User: A tryptophan sits on a helix at the binding site of this target, an Mtc1 family protein. How does my 77-residue minibinder meet it?

Target: MATWTWRFEKSDGAETEPAVEPEEFTTQGDAESWLGEYWKPLLAGGAEQVRLFEDATEIYGPMSLKAAEEA

Starting binder: MSSSGRRRLLRRILRMLKRRVEPAYLKIHSLVERIYKRYFKGSSRGPRVYKAIQKGLEEMSEMATEIIDALIEMLKD

Advisor: The binder's first helix lies against that tryptophan, Trp39, the target helix carrying it and a nearby loop. Every structure and outcome here is predicted, and none comes from a binding measurement. Each trial is compared with the reference, the best design up to that point.

User: What do Tyr25Asp and Leu26Ala do to the binder?

Advisor: Together they are predicted to make it bind worse. In the reference, Leu26 rests against the target's Leu35, Trp39 and Met63, while Tyr25 hydrogen-bonds to the backbone of target Ala68. The variant cannot be placed reliably. Alanine probably leaves that hydrophobic patch poorly covered, though either swap could be responsible.

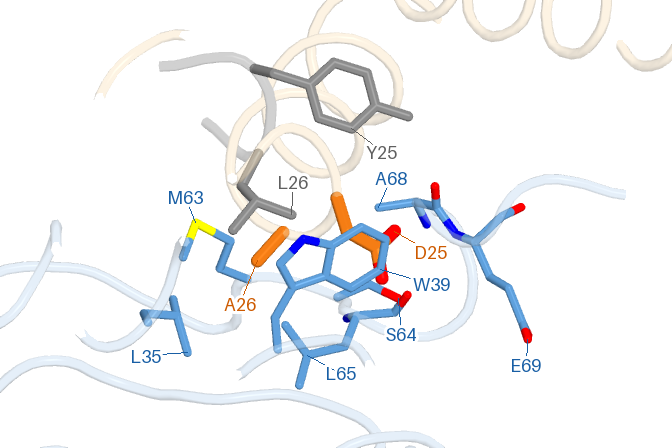
Leu26Ala and Tyr25Asp are overlaid on the earlier pose, with old side chains gray, new ones orange and target residues, including Leu35, Trp39, Met63 and Ala68, blue. In every panel, a dashed line is a polar contact in that particular model; a bond that most other predictions lack is treated as absent in the text.

User: How about Lys27Arg with Glu33Lys?

Advisor: This pair is predicted to bind worse. Lys27 forms a salt bridge with target Glu32 and leans on target Tyr60, while Glu33 only grazes the loop. Arginine keeps the charge at 27 and lysine reverses it at 33, but without a dependable pose the cause stays open.

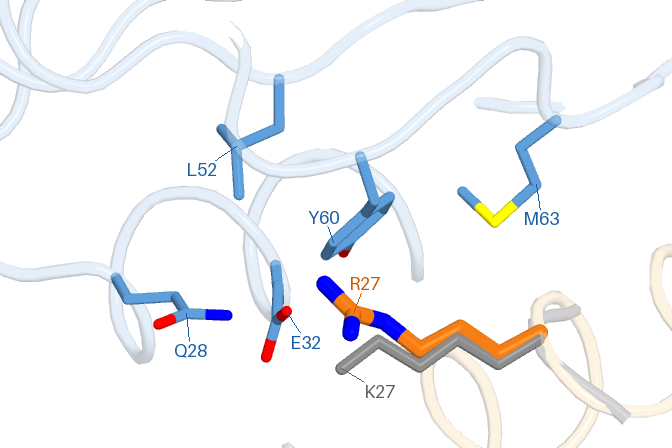
Lys27Arg is overlaid on the earlier pose near target Glu32, Tyr60 and Met63.

User: And His29Gly with Glu62His?

Advisor: Predicted binding is worse, and the binder's placement becomes uncertain. His29 lies against target Ala67 and Ala68, hydrogen-bonding to the former's backbone. Binder Glu62, on the second helix, has no lasting target contact. Glycine removes the histidine ring and may also loosen the first helix.

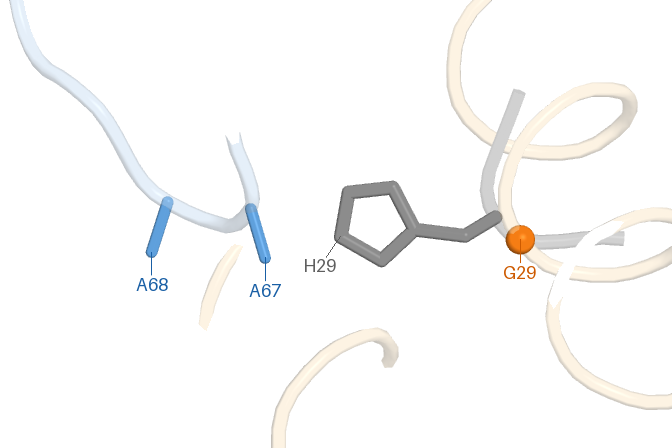
His29Gly is shown with target Ala67 and Ala68.

User: What happens with Glu22His and Glu33Met?

Advisor: The variant is expected to bind worse. Glu22 sits against target Gly36 and Trp39 and hydrogen-bonds to the tryptophan. Histidine may fail to reproduce that bond, but no clear pose emerges to check this.

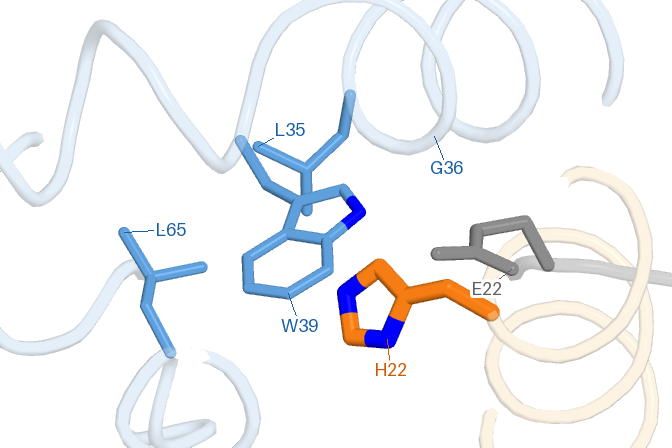
Glu22His appears beside target Gly36 and Trp39.

User: What about Glu33Met alone?

Advisor: It too is predicted to bind worse, with no settled placement. Glu33 merely brushes target Ser64 and Ala67, so the contacts do not explain the loss. It also means the previous result cannot be pinned on Glu22His.

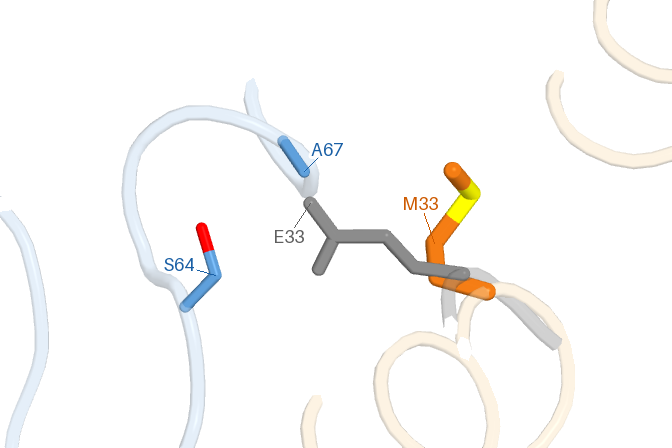
Glu33Met is overlaid on the earlier pose by target Ser64 and Ala67.

User: How do Arg19Val and Glu33Leu fare?

Advisor: They are predicted to bind worse, so the start remains the reference. Arg19 only skims target Ser33, and the variant's position is unresolved. Valine's poor fit in helices could matter, as could losing Glu33.

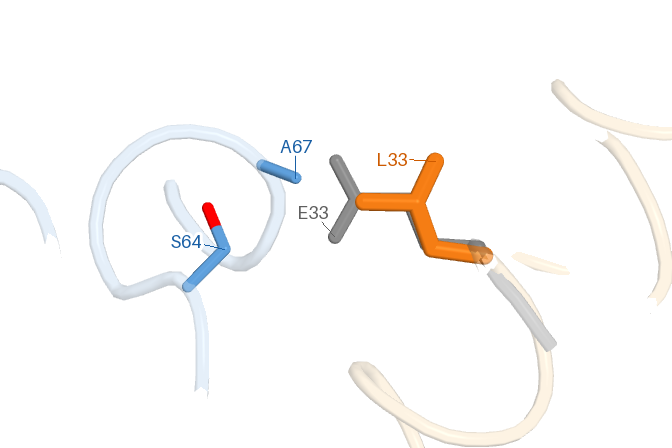
Glu33Leu is overlaid on the earlier pose near target Ser64 and Ala67.

User: What of Leu26Val with His29Tyr?

Advisor: Modelled binding is worse, again without a trustworthy pose. Valine is hydrophobic but shorter than leucine, so it may not span the target's Leu35, Trp39 and Met63. Tyrosine might also crowd target Ala67 and Ala68, and the trial cannot separate these effects.

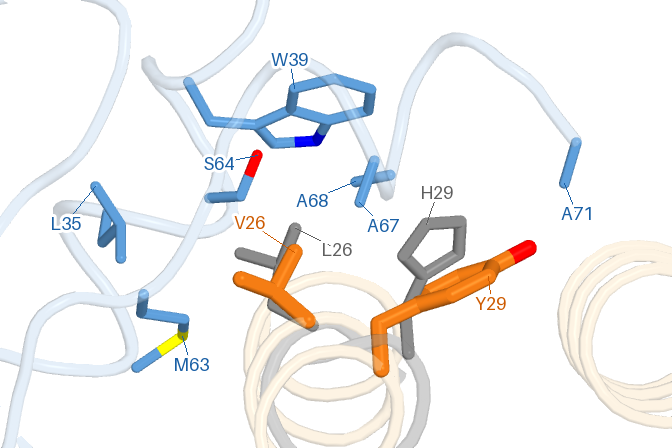
Leu26Val and His29Tyr are shown with target Leu35, Trp39, Met63, Ala67 and Ala68.

User: And Pro23Ile with Pro47Lys?

Advisor: This design is predicted to bind far better and becomes the reference. Pro23 touches target Glu32 and Gly36, whereas Ile23 lies against Glu32 and Leu35. Binder Leu26 now also reaches target Leu65 and binder Arg19 meets target Glu37, although binder His29 loses target Ala68. Position 47, on the second helix, has no consistent contact before or after.

Isoleucine plausibly suits the hydrophobic patch. Proline also lacks the backbone hydrogen that bonds one helical turn to the next, so both swaps may steady their helices, and neither gets sole credit.

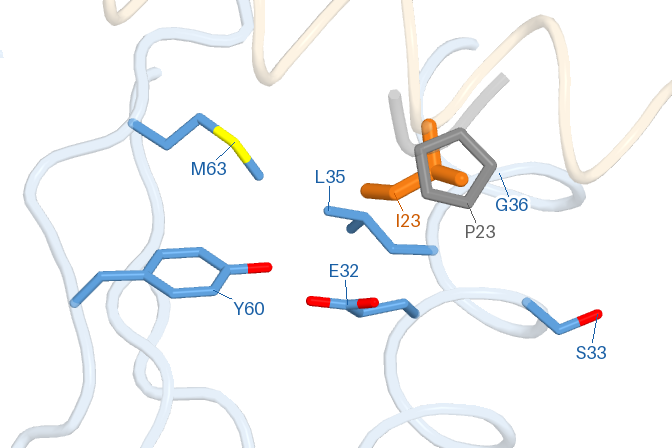
Pro23Ile is shown among target Glu32, Leu35 and Gly36.

User: What does Met16Glu do?

Advisor: It is predicted to bind better and is carried forward. Met16 has no regular partner on the target, while Glu16 hydrogen-bonds to target Ser33. A carboxylate is a good acceptor for a serine hydroxyl, which probably explains the gain at this polar edge.

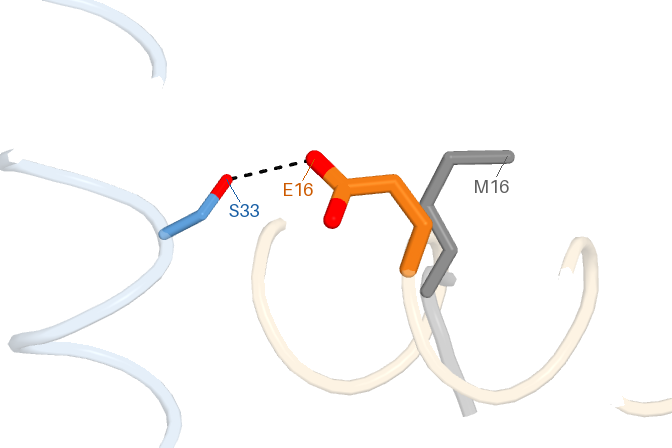
Met16Glu appears next to target Ser33.

User: How about Ser30Asn with Glu33Met?

Advisor: Predicted binding is better, and both swaps join the reference. Ser30 touches only target Met63. Asn30 keeps that contact, adds target Ser64 and hydrogen-bonds to its backbone, a natural role for an amide beside a loop. Met33, like the glutamate, hardly reaches Ser64.

The contacts point to asparagine, but it is not tested alone. Glu33Met hurts in the starting design, so its presence here is no proof that it helps.

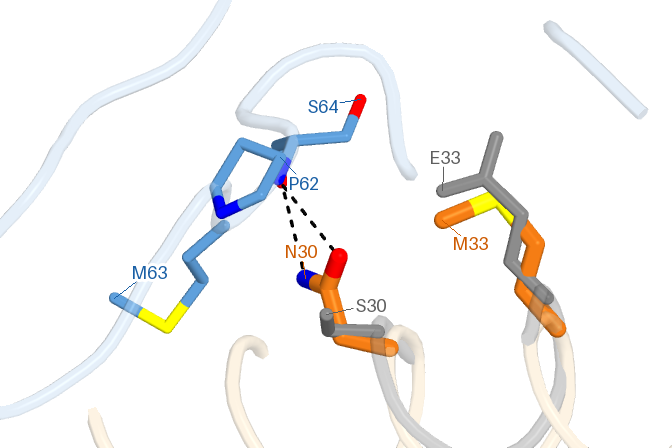
Ser30Asn and Glu33Met are shown with target Pro62, Met63 and Ser64.

User: What happens with Asn30Tyr?

Advisor: The tyrosine variant is predicted to bind worse, so Asn30 stays. The ring spreads over target Tyr60, Gly61, Pro62 and Met63, and the backbone hydrogen bond moves from Ser64 to Gly61. Binder Lys27 also settles against target Glu32. The broader contact apparently does not make up for losing asparagine's fit at Ser64.

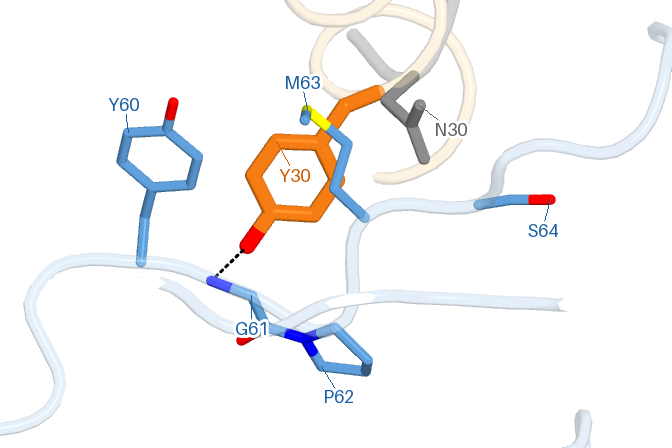
Asn30Tyr is shown along target Tyr60 through Ser64.

User: And Arg20Gln?

Advisor: Predicted binding is about the same, and the reference stands. Arg20 forms a salt bridge with target Glu32 and hydrogen-bonds to target Ser33 and the Gly29 backbone, while Gln20 just grazes Ser33. The contacts would suggest a loss. Perhaps these polar bonds gain little over bonds to water.

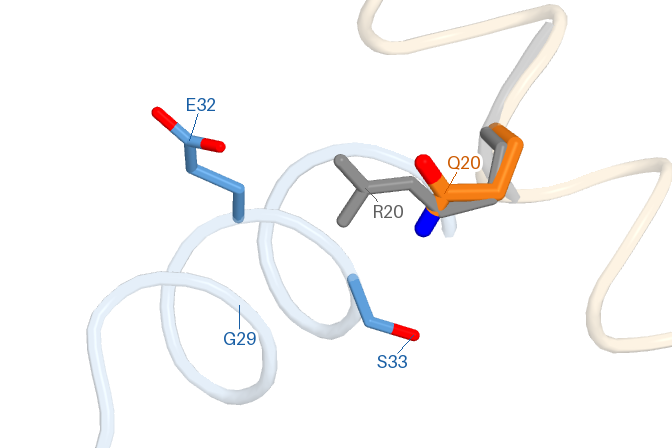
Arg20Gln appears with target Gly29, Glu32 and Ser33.

User: What about Arg34Gln?

Advisor: It is expected to bind about equally well and is not kept. Arg34 hydrogen-bonds to the backbone of target Pro62, whereas Gln34 makes no persistent contact. That peripheral bond seems to contribute little.

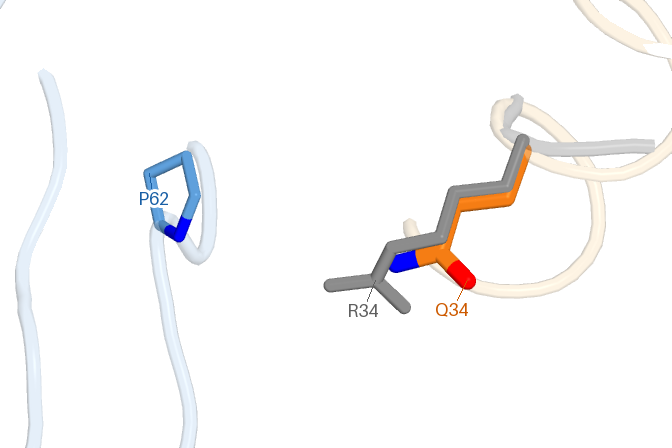
Arg34Gln is shown beside target Pro62.

User: How do Ile23Lys and Lys51Trp fare?

Advisor: This variant is predicted to bind far worse and is dropped. Lys23 gains a salt bridge with target Glu32 but gives up isoleucine's contact with target Leu35, and binder Leu26 loses target Met63. Trp51 reaches target Glu69 and Glu70, where Lys51 has no stable contact. Binder Met33 and Lys47 also come to rest on target Ser64 and Ala71, respectively.

A charge beside the hydrophobic patch likely costs more than these additions return, although the tryptophan may share the blame.

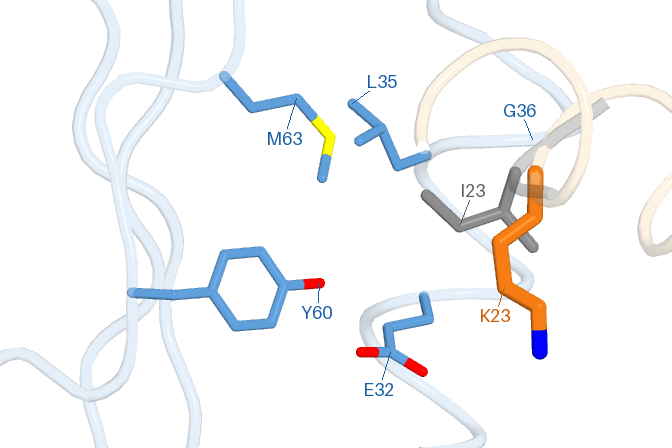
Ile23Lys is shown among target Glu32, Leu35 and Met63.

User: What of Val21Ile with His29Arg?

Advisor: Modelled binding is essentially unchanged, so neither is adopted. Position 21 does not engage the target with either residue. His29 rests on target Ala67, while Arg29 lies against target Trp39 and hydrogen-bonds to the backbone of target Lys66 and Leu65. The cost of ordering a flexible arginine may offset those bonds.

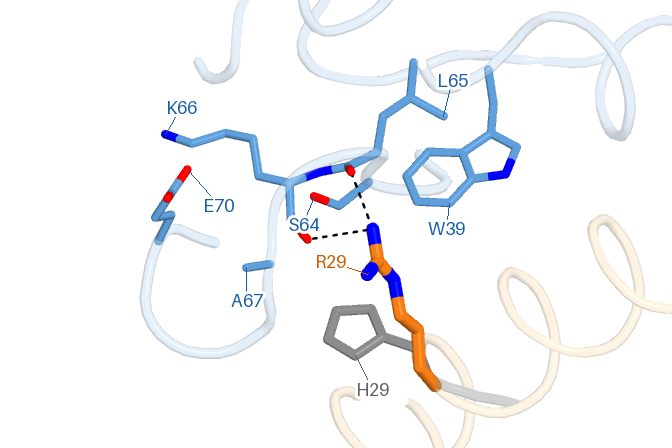
His29Arg appears with target Trp39, Leu65, Lys66 and Ala67.

User: And Ile23Val with His29Val?

Advisor: The pair is predicted to bind much like the reference, which stays. Val23 keeps target Glu32 but loses Leu35. Val29 still touches target Ala67, as binder Met33 now does too. Losing Leu35 is tolerated here, which suggests that this lost contact alone does not explain the result with Lys23.

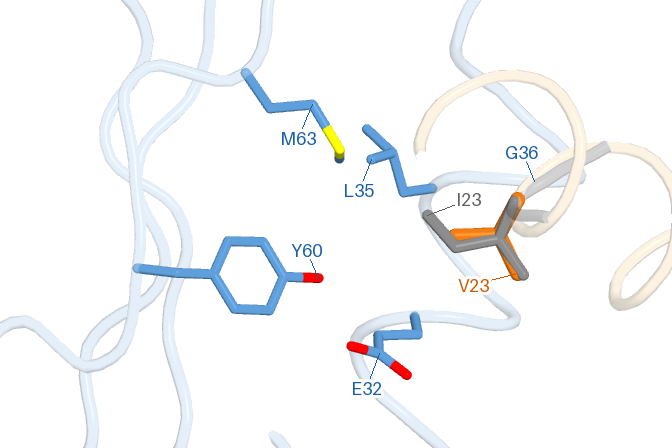
Ile23Val is shown near target Glu32 and Leu35.

User: What do Glu16Asp and Arg19Met do?

Advisor: Predicted binding is far worse. The shorter Asp16 scarcely reaches target Ser33 and loses the hydrogen bond. Met19 keeps arginine's contacts with target Ser33 and Glu37 and adds Gly36, but cannot form the salt bridge to Glu37. Two polar links vanish together, and either or both may account for the drop.

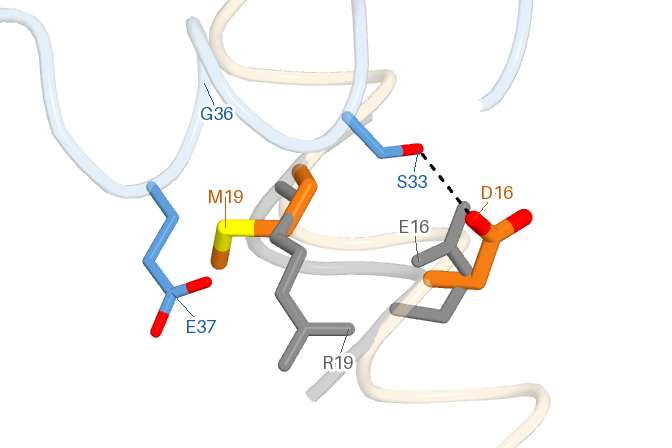
Arg19Met and Glu16Asp are shown with target Ser33, Gly36 and Glu37.

User: Which design comes out best overall?

Advisor: The one carrying Met16Glu, Pro23Ile, Ser30Asn, Glu33Met and Pro47Lys. It is predicted to bind far better than the start, with a confidently modelled interface.

Final binder: MSSSGRRRLLRRILRELKRRVEIAYLKIHNLVMRIYKRYFKGSSRGKRVYKAIQKGLEEMSEMATEIIDALIEMLKD

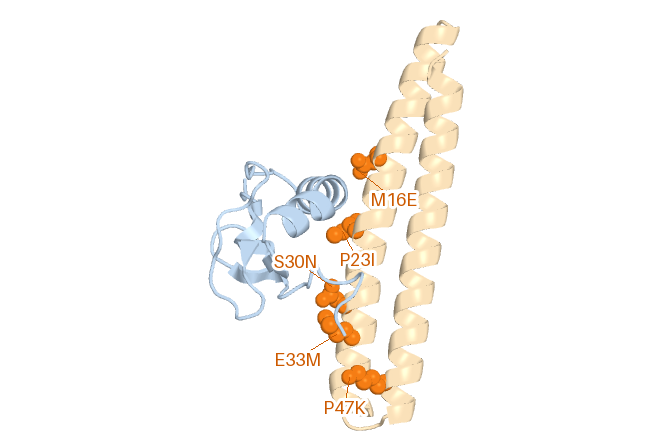
The whole final complex shows the target in pale blue and the binder in pale orange, with side chains that differ from the start as orange spheres.

User: So what does this target want from a binder?

Advisor: The predictions favor a helix with a hydrophobic centre: Leu26 against the target's Leu35, Trp39, Met63 and Leu65, and a nonpolar residue at 23, isoleucine or possibly valine. Around these, binder Glu22 and Tyr25 meet Trp39, and Lys27 pairs with target Glu32, though none is tested alone.

At one end, they favor polar side chains with enough reach, Glu16 for target Ser33 and Arg19 for target Glu37. At the other, they favor a compact amide at 30 that bonds to the target's Ser64 backbone. Binder positions 20 and 34 each tolerate glutamine, and 29 appears to accept arginine or valine.

They argue against tyrosine at 30 and, on the evidence of paired swaps, against prolines within the helices, a smaller residue at 26, lysine at 23, and losing the polar links at 16 and 19 together. Extra contacts alone do not ensure better predicted binding.